# Nanobody loops on a DUF3764 family protein: a design review

## The target and its site

The target is a DUF3764 family protein from an Ignavibacteriota bacterium; the sequence used may be only one domain of it. The binder is a nanobody, a single antibody domain that grips with short loops called CDRs. Both chains are numbered sequentially from their first residue.

Target sequence: MITIVFSHGVKDFTEWKKVYDANAEHRAKAGVNVTGLYQSVDDPNMVTIIGNVPSVEDFNNFNSDPELISEMQKAGVTGIPEVKILNKVE

Starting nanobody: DVQLQASGGGSVQAGGSLRLSCVASQNSFGLLTMGWYRQVPGSQRERVALIMFAYAEYAGSVEGRFTISRDNAKNSIYLQMNNLKPEDSAVYYCRAERNGAYWGQGTQVTVSS

Predicted complex (target, then binder):
């Protein structure tokens, strides 16, 4: 079980959030457990997702799904995400 | 400790296409960012395309013509280069990032007018 911190920009948070919510079942089937969803204090369109996944391979497979990528691009995700892949210590 | 092998370069007429391949010696799922850079003699290497998972970013000069892709099962990334122009002529390098940069050996692309 590993922790992911995943950040990216979006064109419009409200529209992106609709797509994010619509993909909840897809995330669950992939073993992705979101523990928090955040906006930057200074930019509501800079989004950070914190969650857990079973492995790096599961995370990579989830983020490589062509259907998910198409949905996220339509939802207005901009640029390359910033990601941290972490082992929990305490 | 990551070894990268780039291939697929060659000579082509303007308007043509080439596909570059880059294989990593280790499991690419641990490599967060991979990409392609290019260099002409006397210049610094310039970024052409980056890929993280399946999200891609392109230099403005190649957007719409080049496509980067990744196949994690083969530990590989690819660069499909369409509608090539003479100014695309360069040595192309693949790059991987994990606690520092790893570079492949270059592969020459030459586009004739």
């Amino acid at each position: 079980m590993i922790t992911i911190v995943f950040s990216h920009g979006v064109k419009d948070f409200t529209e992106w959030k609709k797509v994010y919510d619509a993909n909840a079942e897809h995330r669950a089937k992939a073993g992705v457990n979101v523990t928090g969803l955040y906006q930057s204090v200074d930019d509501p369109n800079m989004v950070t997702i914190i969650g857990n996944v079973p492995s790096v391979e599961d995370f990579n497979n989830f983020n490589s799904d062509p259907e998910l990528i198409s949905e996220m691009q339509k939802a207005g995700v901009t640029g390359i995400p910033e990601v941290k892949i972490l082992n929990k210590v305490e | 400790d990551v070894q990268l092998q780039a291939s697929g370069g060659g000579s082509v007429q303007a308007g043509g296409s080439l596909r570059l391949s880059c294989v990593a010696s280790q499991n690419s799922f641990g490599l967060l960012t991979m990409g392609w850079y290019r260099q002409v003699p006397g210049s610094q290497r310039e970024r052409v395309a980056l890929i993280m998972f399946a999200y891609a970013e392109y230099a403005g000069s190649v957007e719409g013509r080049f496509t980067i892709s990744r196949d994690n099962a083969k530990n590989s990334i690819y660069l499909q280069m369409n509608n090539l122009k003479p100014e695309d002529s360069a040595v192309y390098y693949c790059r991987a990032e994990r606690n520092g940069a790893y570079w492949g050996q270059g592969t020459q692309v030459t586009v004739s007018s």

The site combines three kinds of surface. Helices supply Val56, Phe59, Asn60, Asn63, Ser64, Ile69 and Met72; strands supply Phe6, Val83 and Ile85; a loop supplies Val77, Gly79, Ile80 and Pro81. It is largely nonpolar, with a polar patch at Asn60, Asn63 and Ser64.

The starting nanobody meets this site through CDR1 and CDR2. In CDR1, the backbone of Phe29 hydrogen-bonds to target Asn60, and Leu32 touches target Ile85. In CDR2, Met52, Phe53, Ala54, Tyr55 and Glu57 cover the rest.

Structures and outcomes here are all computed: every gain or loss is a forecast about binding, and none has been measured. Each variant is compared with the baseline, the strongest-ranked design up to that point, which is at first the starting nanobody.

## CDR2 against the loop and strands

The first variant carries one CDR2 mutation, glutamate 57 to methionine. It is predicted to bind about as well as the baseline, which stays in place. Glu57 rests against target Ile80; Met57 touches both Ile80 and Gly79, and nearby Leu31 picks up Val56 and Ile85. Methionine suits a nonpolar neighbor, but the added contacts bring no predicted gain, and nothing in them explains why.

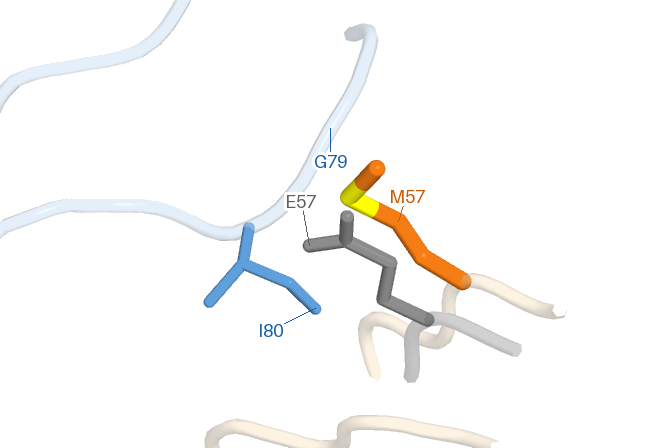
Glutamate 57 to methionine near target Gly79 and Ile80, with the old side chain gray, the new one orange and the target blue. Here and below, any dashes link polar atoms that lie close in one sampled model; the text follows the consensus of the predictions, so the two can differ.

The next variant changes alanine 54 to methionine, also in CDR2. No real change in binding is predicted, so the baseline stands. Both side chains touch target Ile69, although the binder shifts its position. The longer side chain adds no new partner of its own, which may be why its extra bulk counts for little.

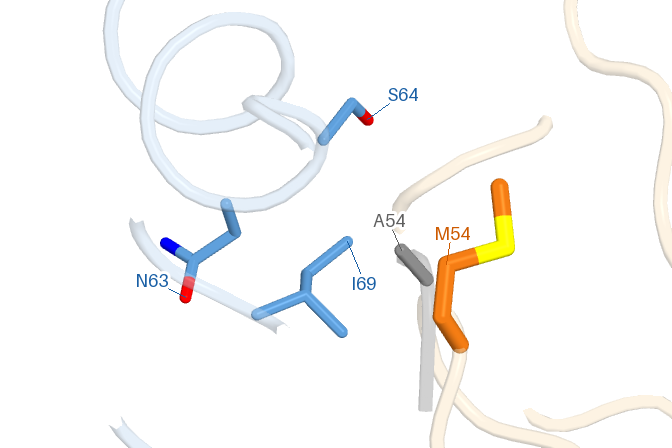
Alanine 54 to methionine, with target Asn63, Ser64 and Ile69.

Phenylalanine 53 to isoleucine follows. This variant too is expected to match the baseline, and it is not carried forward. Phe53 spans target Phe6, Phe59, Asn60 and Asn63; Ile53 keeps only Phe6 and Asn63, in a shifted pose. Isoleucine is smaller but still nonpolar, which perhaps preserves enough of the fit.

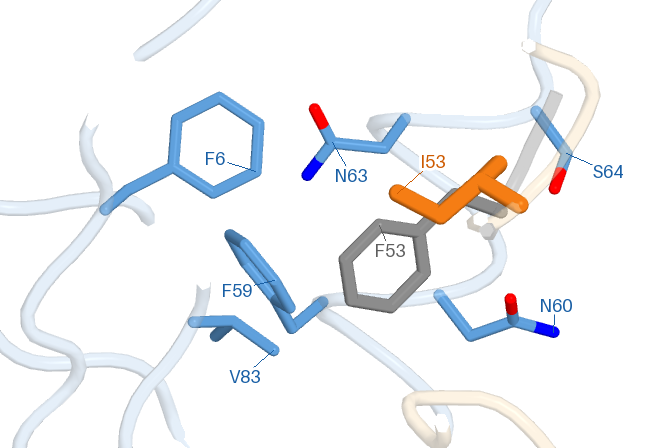
Phenylalanine 53 to isoleucine, with target Phe6, Phe59, Asn60 and Asn63 among the residues shown.

## CDR1 and position 55

One variant now combines three mutations: glycine 30 to isoleucine in CDR1, and leucine 50 to alanine and tyrosine 55 to tryptophan in CDR2. It ranks far better than the starting design and becomes the new baseline. Gly30 has no steady target contact, whereas Ile30 meets Asn60, Asn63 and Ser64. Position 50 stays at the margin, close only to Ile80, before and after. Tyr55 touches Phe6, Val77 and Pro81; Trp55 instead covers Met72, Gln73, Val77, Gly79 and Ile80, and its side chain hydrogen-bonds to the backbone of Val77. Larger nonpolar surface plausibly helps, but the three mutations arrive together and the large predicted gain cannot be divided among them.

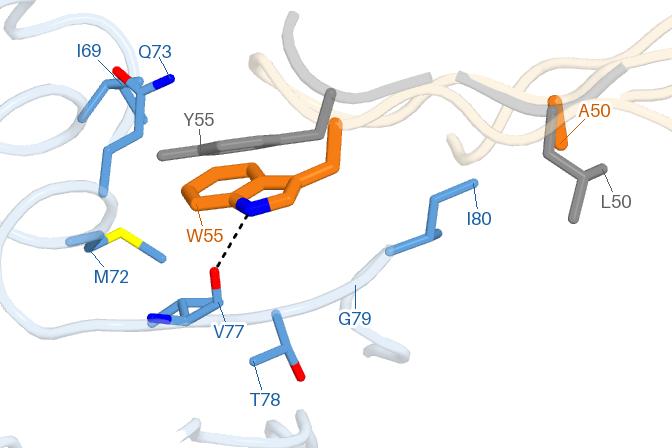
Tyrosine 55 to tryptophan and leucine 50 to alanine, near target Met72, Val77, Gly79 and Ile80, with the old binder laid onto the new pose.

On this baseline, leucine 31 in CDR1 is changed to glutamine. The variant is expected to be a weaker binder and is set aside. Leu31 touches target Phe59, Asn60, Asn63 and Ile85, while Gln31 keeps only Ile85. Its neighbors retreat as well: Ser28 leaves Asn60, and Ile30 leaves Asn63 and Ser64. A polar side chain is probably a poor replacement beside Phe59 and Ile85.

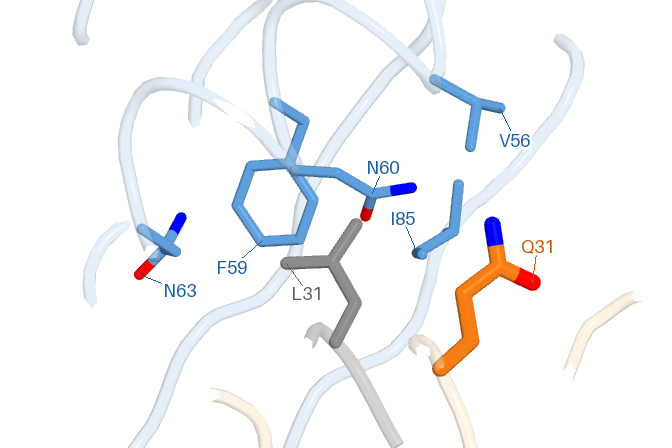
Leucine 31 to glutamine, with target Phe59, Asn60, Asn63 and Ile85 among the residues shown.

Tryptophan 55 to threonine comes next. Here a large loss is predicted, and the baseline is unchanged. Trp55 provides the broad contact and hydrogen bond just described; with Thr55 the model no longer settles on a reliable binding position, so no replacement contacts can be read. Threonine is much smaller and not aromatic, and likely cannot fill the same space.

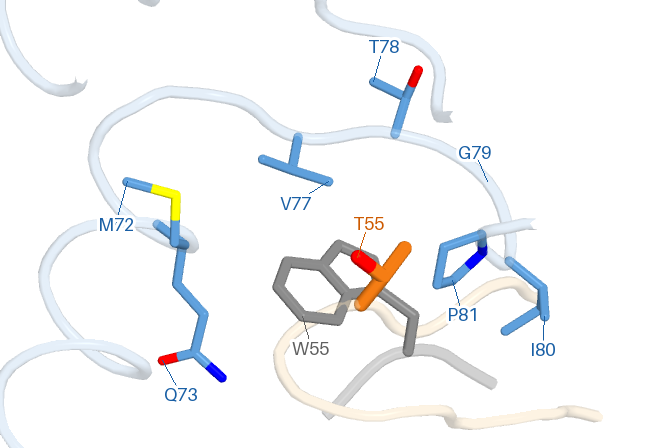
Tryptophan 55 to threonine, with target Met72, Gln73, Val77, Gly79 and Ile80 among the residues shown.

Position 31 is then revisited with leucine to serine. This variant ranks level with the baseline, which is kept. Ser31 touches only target Phe59, and Ser28 and Ile30 lose the same contacts as in the glutamine variant. In partial exchange, Phe53 reaches Phe59, Ala54 reaches Ile69 and Glu57 reaches Gly79. Those additions may compensate, but the contacts do not clearly explain why serine is tolerated better than glutamine.

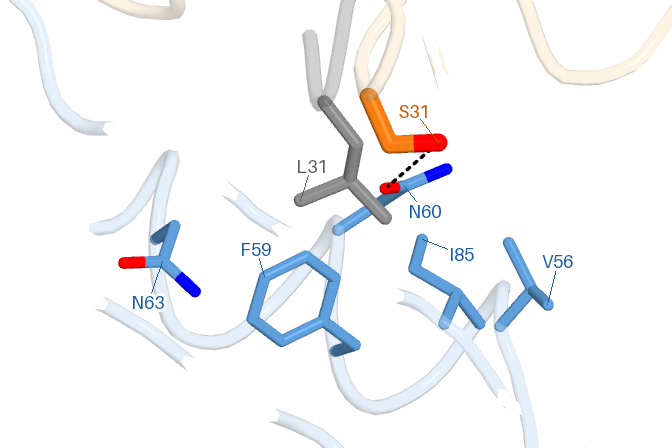
Leucine 31 to serine, with target Phe59, Asn60, Asn63 and Ile85 among the residues shown.

The neighboring mutation is isoleucine 30 to arginine. It is predicted to impair binding, so isoleucine remains. Ile30 lies against target Asn60, Asn63 and Ser64, but Arg30 holds only Asn60, and Leu31 gives up Phe59 and Asn60. Phe53 gains those two residues without rescuing the ranking. Arginine's charge finds no opposite partner among the modelled contacts, which may be part of the cost.

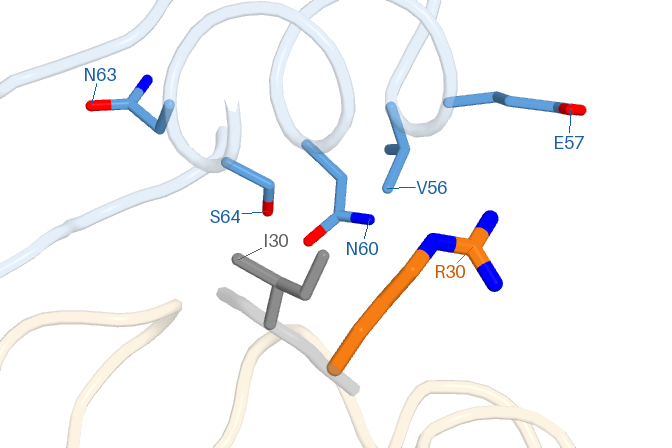
Isoleucine 30 to arginine, with target Asn60, Asn63 and Ser64 among the residues shown.

## Both loops around Val56 and Gly79

Back in CDR2, glutamate 57 is changed to aspartate. The result is a predicted gain, and this variant becomes the baseline. The acid's contact moves from target Ile80 to Gly79 as the whole pose shifts. Ile30 and Leu31 now meet Val56, and Phe53 meets Phe59, while Ile30 gives up Asn63 and Ser64. Aspartate keeps the negative charge on a shorter side chain, so the smaller size, rather than any change of charge, may allow the new fit.

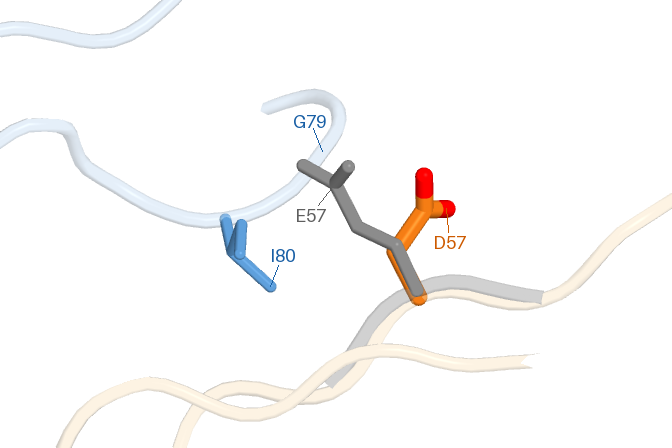
Glutamate 57 to aspartate near target Gly79 and Ile80, with the old binder laid onto the new pose.

Three mutations come together in the next variant: isoleucine 30 to valine, leucine 31 to glycine and aspartate 57 to isoleucine. It ranks far worse, and the baseline holds. There, Ile30 touches target Val56 and Asn60, Leu31 touches Val56 and Ile85, and Asp57 touches Gly79. The variant's pose is too uncertain to show what replaces them. Glycine removes all of leucine's nonpolar side chain, a likely handicap, but no single mutation can be blamed.

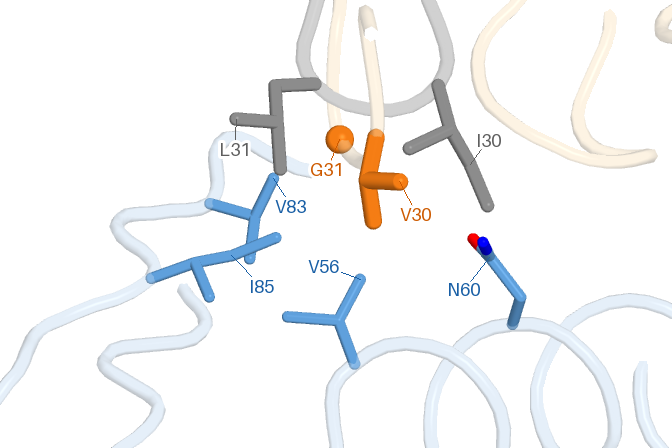
Isoleucine 30 to valine and leucine 31 to glycine, with target Val56, Asn60, Val83 and Ile85.

Methionine 52 to phenylalanine is tried alone. A large predicted loss follows, and methionine is retained. Met52 reaches target Ile80, Pro81 and Val83; Phe52 keeps only Val83. Asp57 also loses Gly79, and Phe53 trades Val83 for Ile85. Phenylalanine is nonpolar too, so its rigid, bulky ring is the more likely problem.

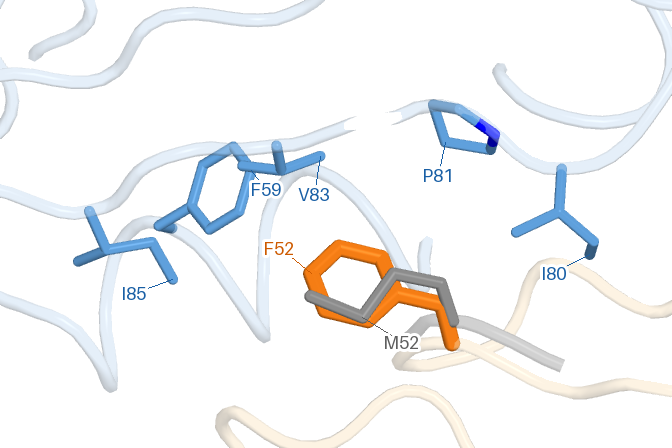
Methionine 52 to phenylalanine, with target Ile80, Pro81, Val83 and Ile85 among the residues shown.

Another triple variant joins alanine 50 to isoleucine, alanine 54 to glutamine and tryptophan 55 to valine. It is expected to be a far weaker binder, and the baseline stays. In that baseline Ala50 is marginal and Ala54 touches target Ser64. Trp55 does more: its side chain hydrogen-bonds to Asn63, including the backbone there, and covers Ile69, Met72, Val77, Ile80 and Pro81. The variant yields no trustworthy pose. Losing the large aromatic side chain is a plausible cause, though this variant alone cannot prove it.

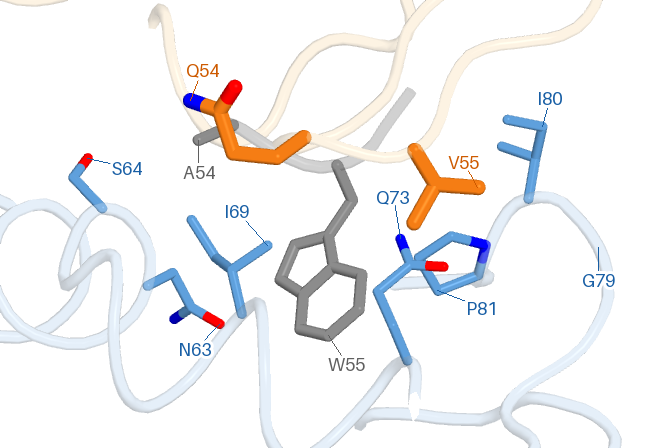
Tryptophan 55 to valine and alanine 54 to glutamine, with target Asn63, Ser64, Ile69, Ile80 and Pro81 among the residues shown.

Isoleucine 30 to proline returns to CDR1. The variant ranks worse than the baseline and is dropped. Ile30 sits on target Val56 and Asn60; Pro30 only grazes Asn60, while Phe53 gains Asn63. Proline has less nonpolar surface to offer and is more rigid, and either could underlie the predicted loss.

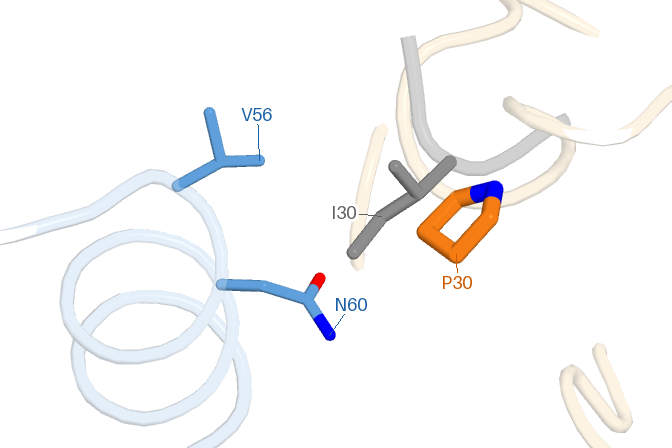
Isoleucine 30 to proline, with target Val56 and Asn60.

Tryptophan 55 to valine is now tested by itself. Binding is again predicted to fall sharply, and tryptophan stays. Every contact of Trp55, from the Asn63 hydrogen bonds to the nonpolar cover over Ile69, Met72, Val77, Ile80 and Pro81, lacks a dependable replacement. Valine is nonpolar but small and cannot hydrogen-bond through its side chain, so greasiness alone seems insufficient here.

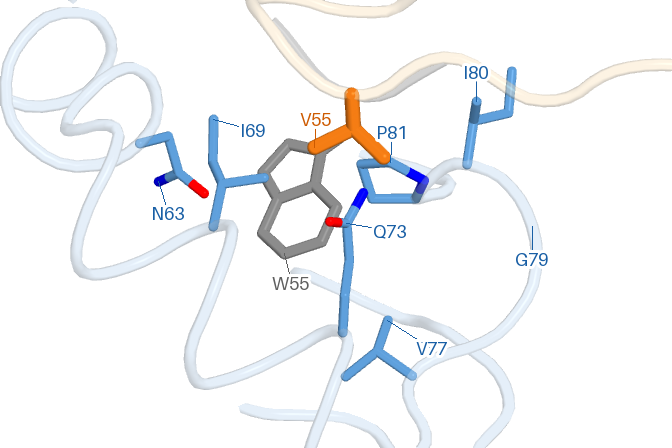
Tryptophan 55 to valine, with target Asn63, Ile69, Val77, Ile80 and Pro81 among the residues shown, laid onto the earlier design's pose.

## From the start of CDR1 into CDR2

Serine 28 to asparagine alters the beginning of CDR1. The variant is predicted to improve binding and becomes the baseline. Neither Ser28 nor Asn28 holds a steady contact with the target. The one recorded addition is Phe53 touching target Asn63, too little to account for the gain with any confidence.

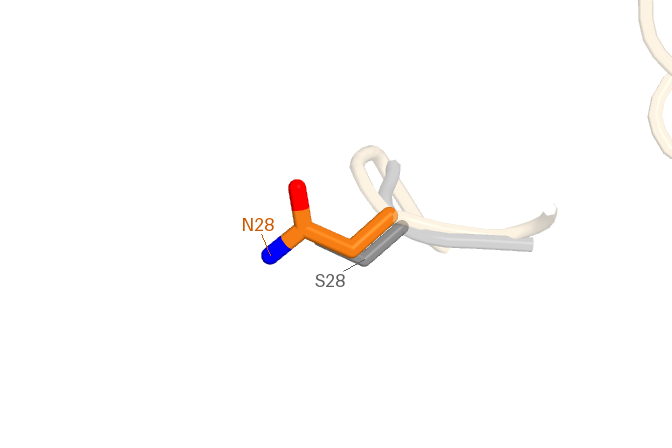
Serine 28 to asparagine, at a position with no target residue close enough to draw.

In CDR2, alanine 54 is changed to glycine. This too ranks better, and the mutation is carried forward. Ala54 touches target Ser64 through its side chain. Gly54 instead uses its backbone, hydrogen-bonding to the backbone of Asn63 and to Ser64. Having no side chain, glycine probably lets the two chains come close enough for these bonds.

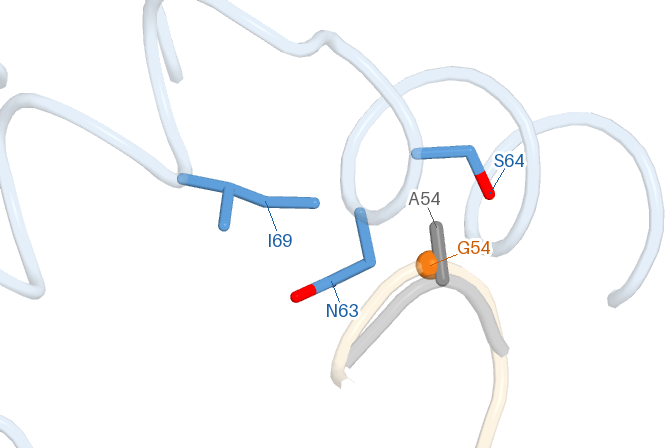
Alanine 54 to glycine, with target Asn63, Ser64 and Ile69.

Isoleucine 51 to threonine follows. It is predicted to impair binding, leaving the baseline as it was. Position 51 is only marginally in contact with target Ile80 in either form. The differences lie next door: Phe53 loses Asn63, and Gly54 loses its backbone bond to Asn63. Threonine's greater polarity may disturb the loop's support, an indirect effect that the contacts suggest but do not establish.

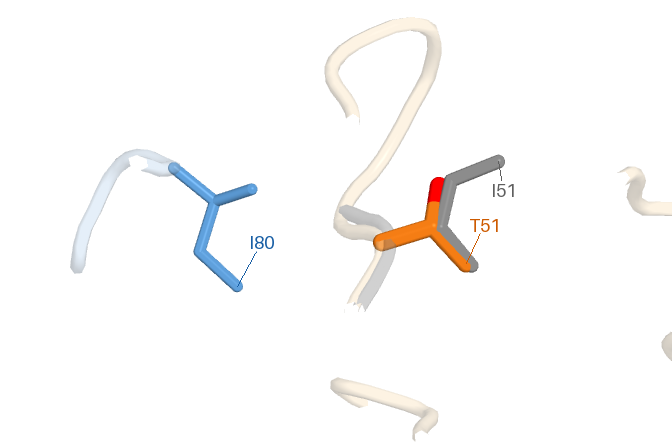
Isoleucine 51 to threonine near target Ile80.

The last variant changes methionine 52 to alanine. It is expected to bind less well, and methionine stays. Ala52 still touches target Ile80 and Pro81 but no longer reaches Val83. The shorter side chain simply offers less nonpolar surface, a likely reason for the loss.

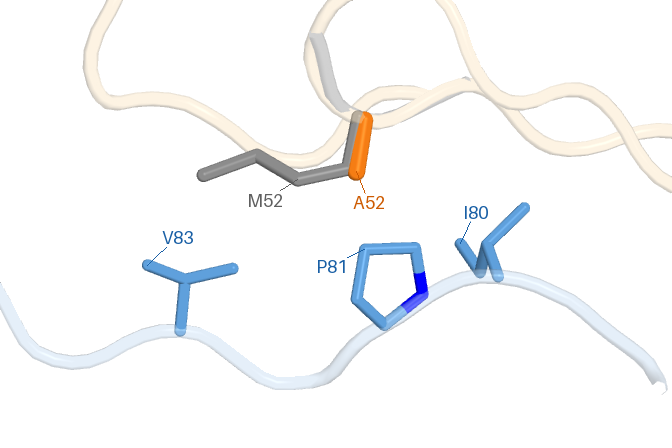
Methionine 52 to alanine, with target Ile80, Pro81 and Val83.

The strongest-ranked design is therefore the one carrying glycine 54, predicted to bind far better than the starting nanobody. It differs by Asn28, Ile30, Ala50, Gly54, Trp55 and Asp57.

Final nanobody: DVQLQASGGGSVQAGGSLRLSCVASQNNFILLTMGWYRQVPGSQRERVAAIMFGWADYAGSVEGRFTISRDNAKNSIYLQMNNLKPEDSAVYYCRAERNGAYWGQGTQVTVSS

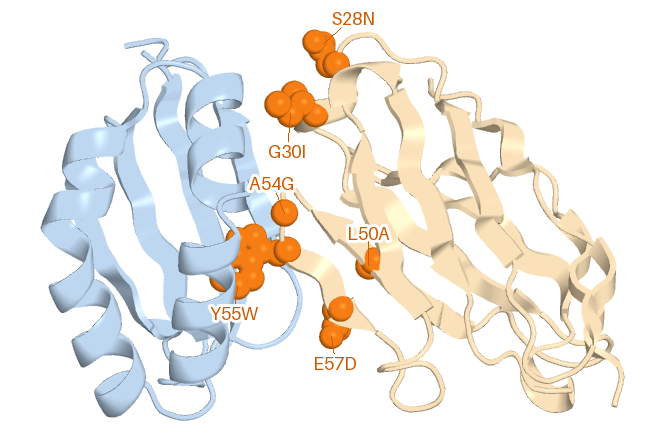
The whole final complex, target pale blue and binder pale orange, with the side chains that differ from the start as orange spheres.

## What this target wants from a binder

The predictions favor a large aromatic side chain at binder position 55, where tryptophan covers target Ile69, Met72, Val77, Ile80 and Pro81 and hydrogen-bonds to Asn63. Threonine and valine each fare far worse there. Tryptophan's advantage over tyrosine is less certain, because that change came with two others.

Beside it, position 52 favors methionine, long and flexible enough to span Ile80, Pro81 and Val83; alanine is too short and phenylalanine fits poorly. Position 53 rests on Phe59, Asn60, Asn63 and Val83, and seems to accept a sizable nonpolar residue, since isoleucine matched phenylalanine in the starting design. Position 54 favors glycine, whose backbone bonds to Asn63 and Ser64. At position 57 aspartate ranks above glutamate, while methionine merely equaled glutamate in the starting design.

In CDR1, isoleucine at position 30 is favored over arginine and proline beside Val56 and Asn60, though its benefit over glycine was never isolated. Leucine at 31 serves well against Val56 and Ile85; serine ranked level with it in an earlier baseline, but glutamine did not. Asparagine 28 and isoleucine 51 are worth keeping on the predictions, even though direct contacts do not explain them.

What the predictions advise against is shrinking position 55, placing a charge at position 30, or trading methionine 52 for either a ring or a stub.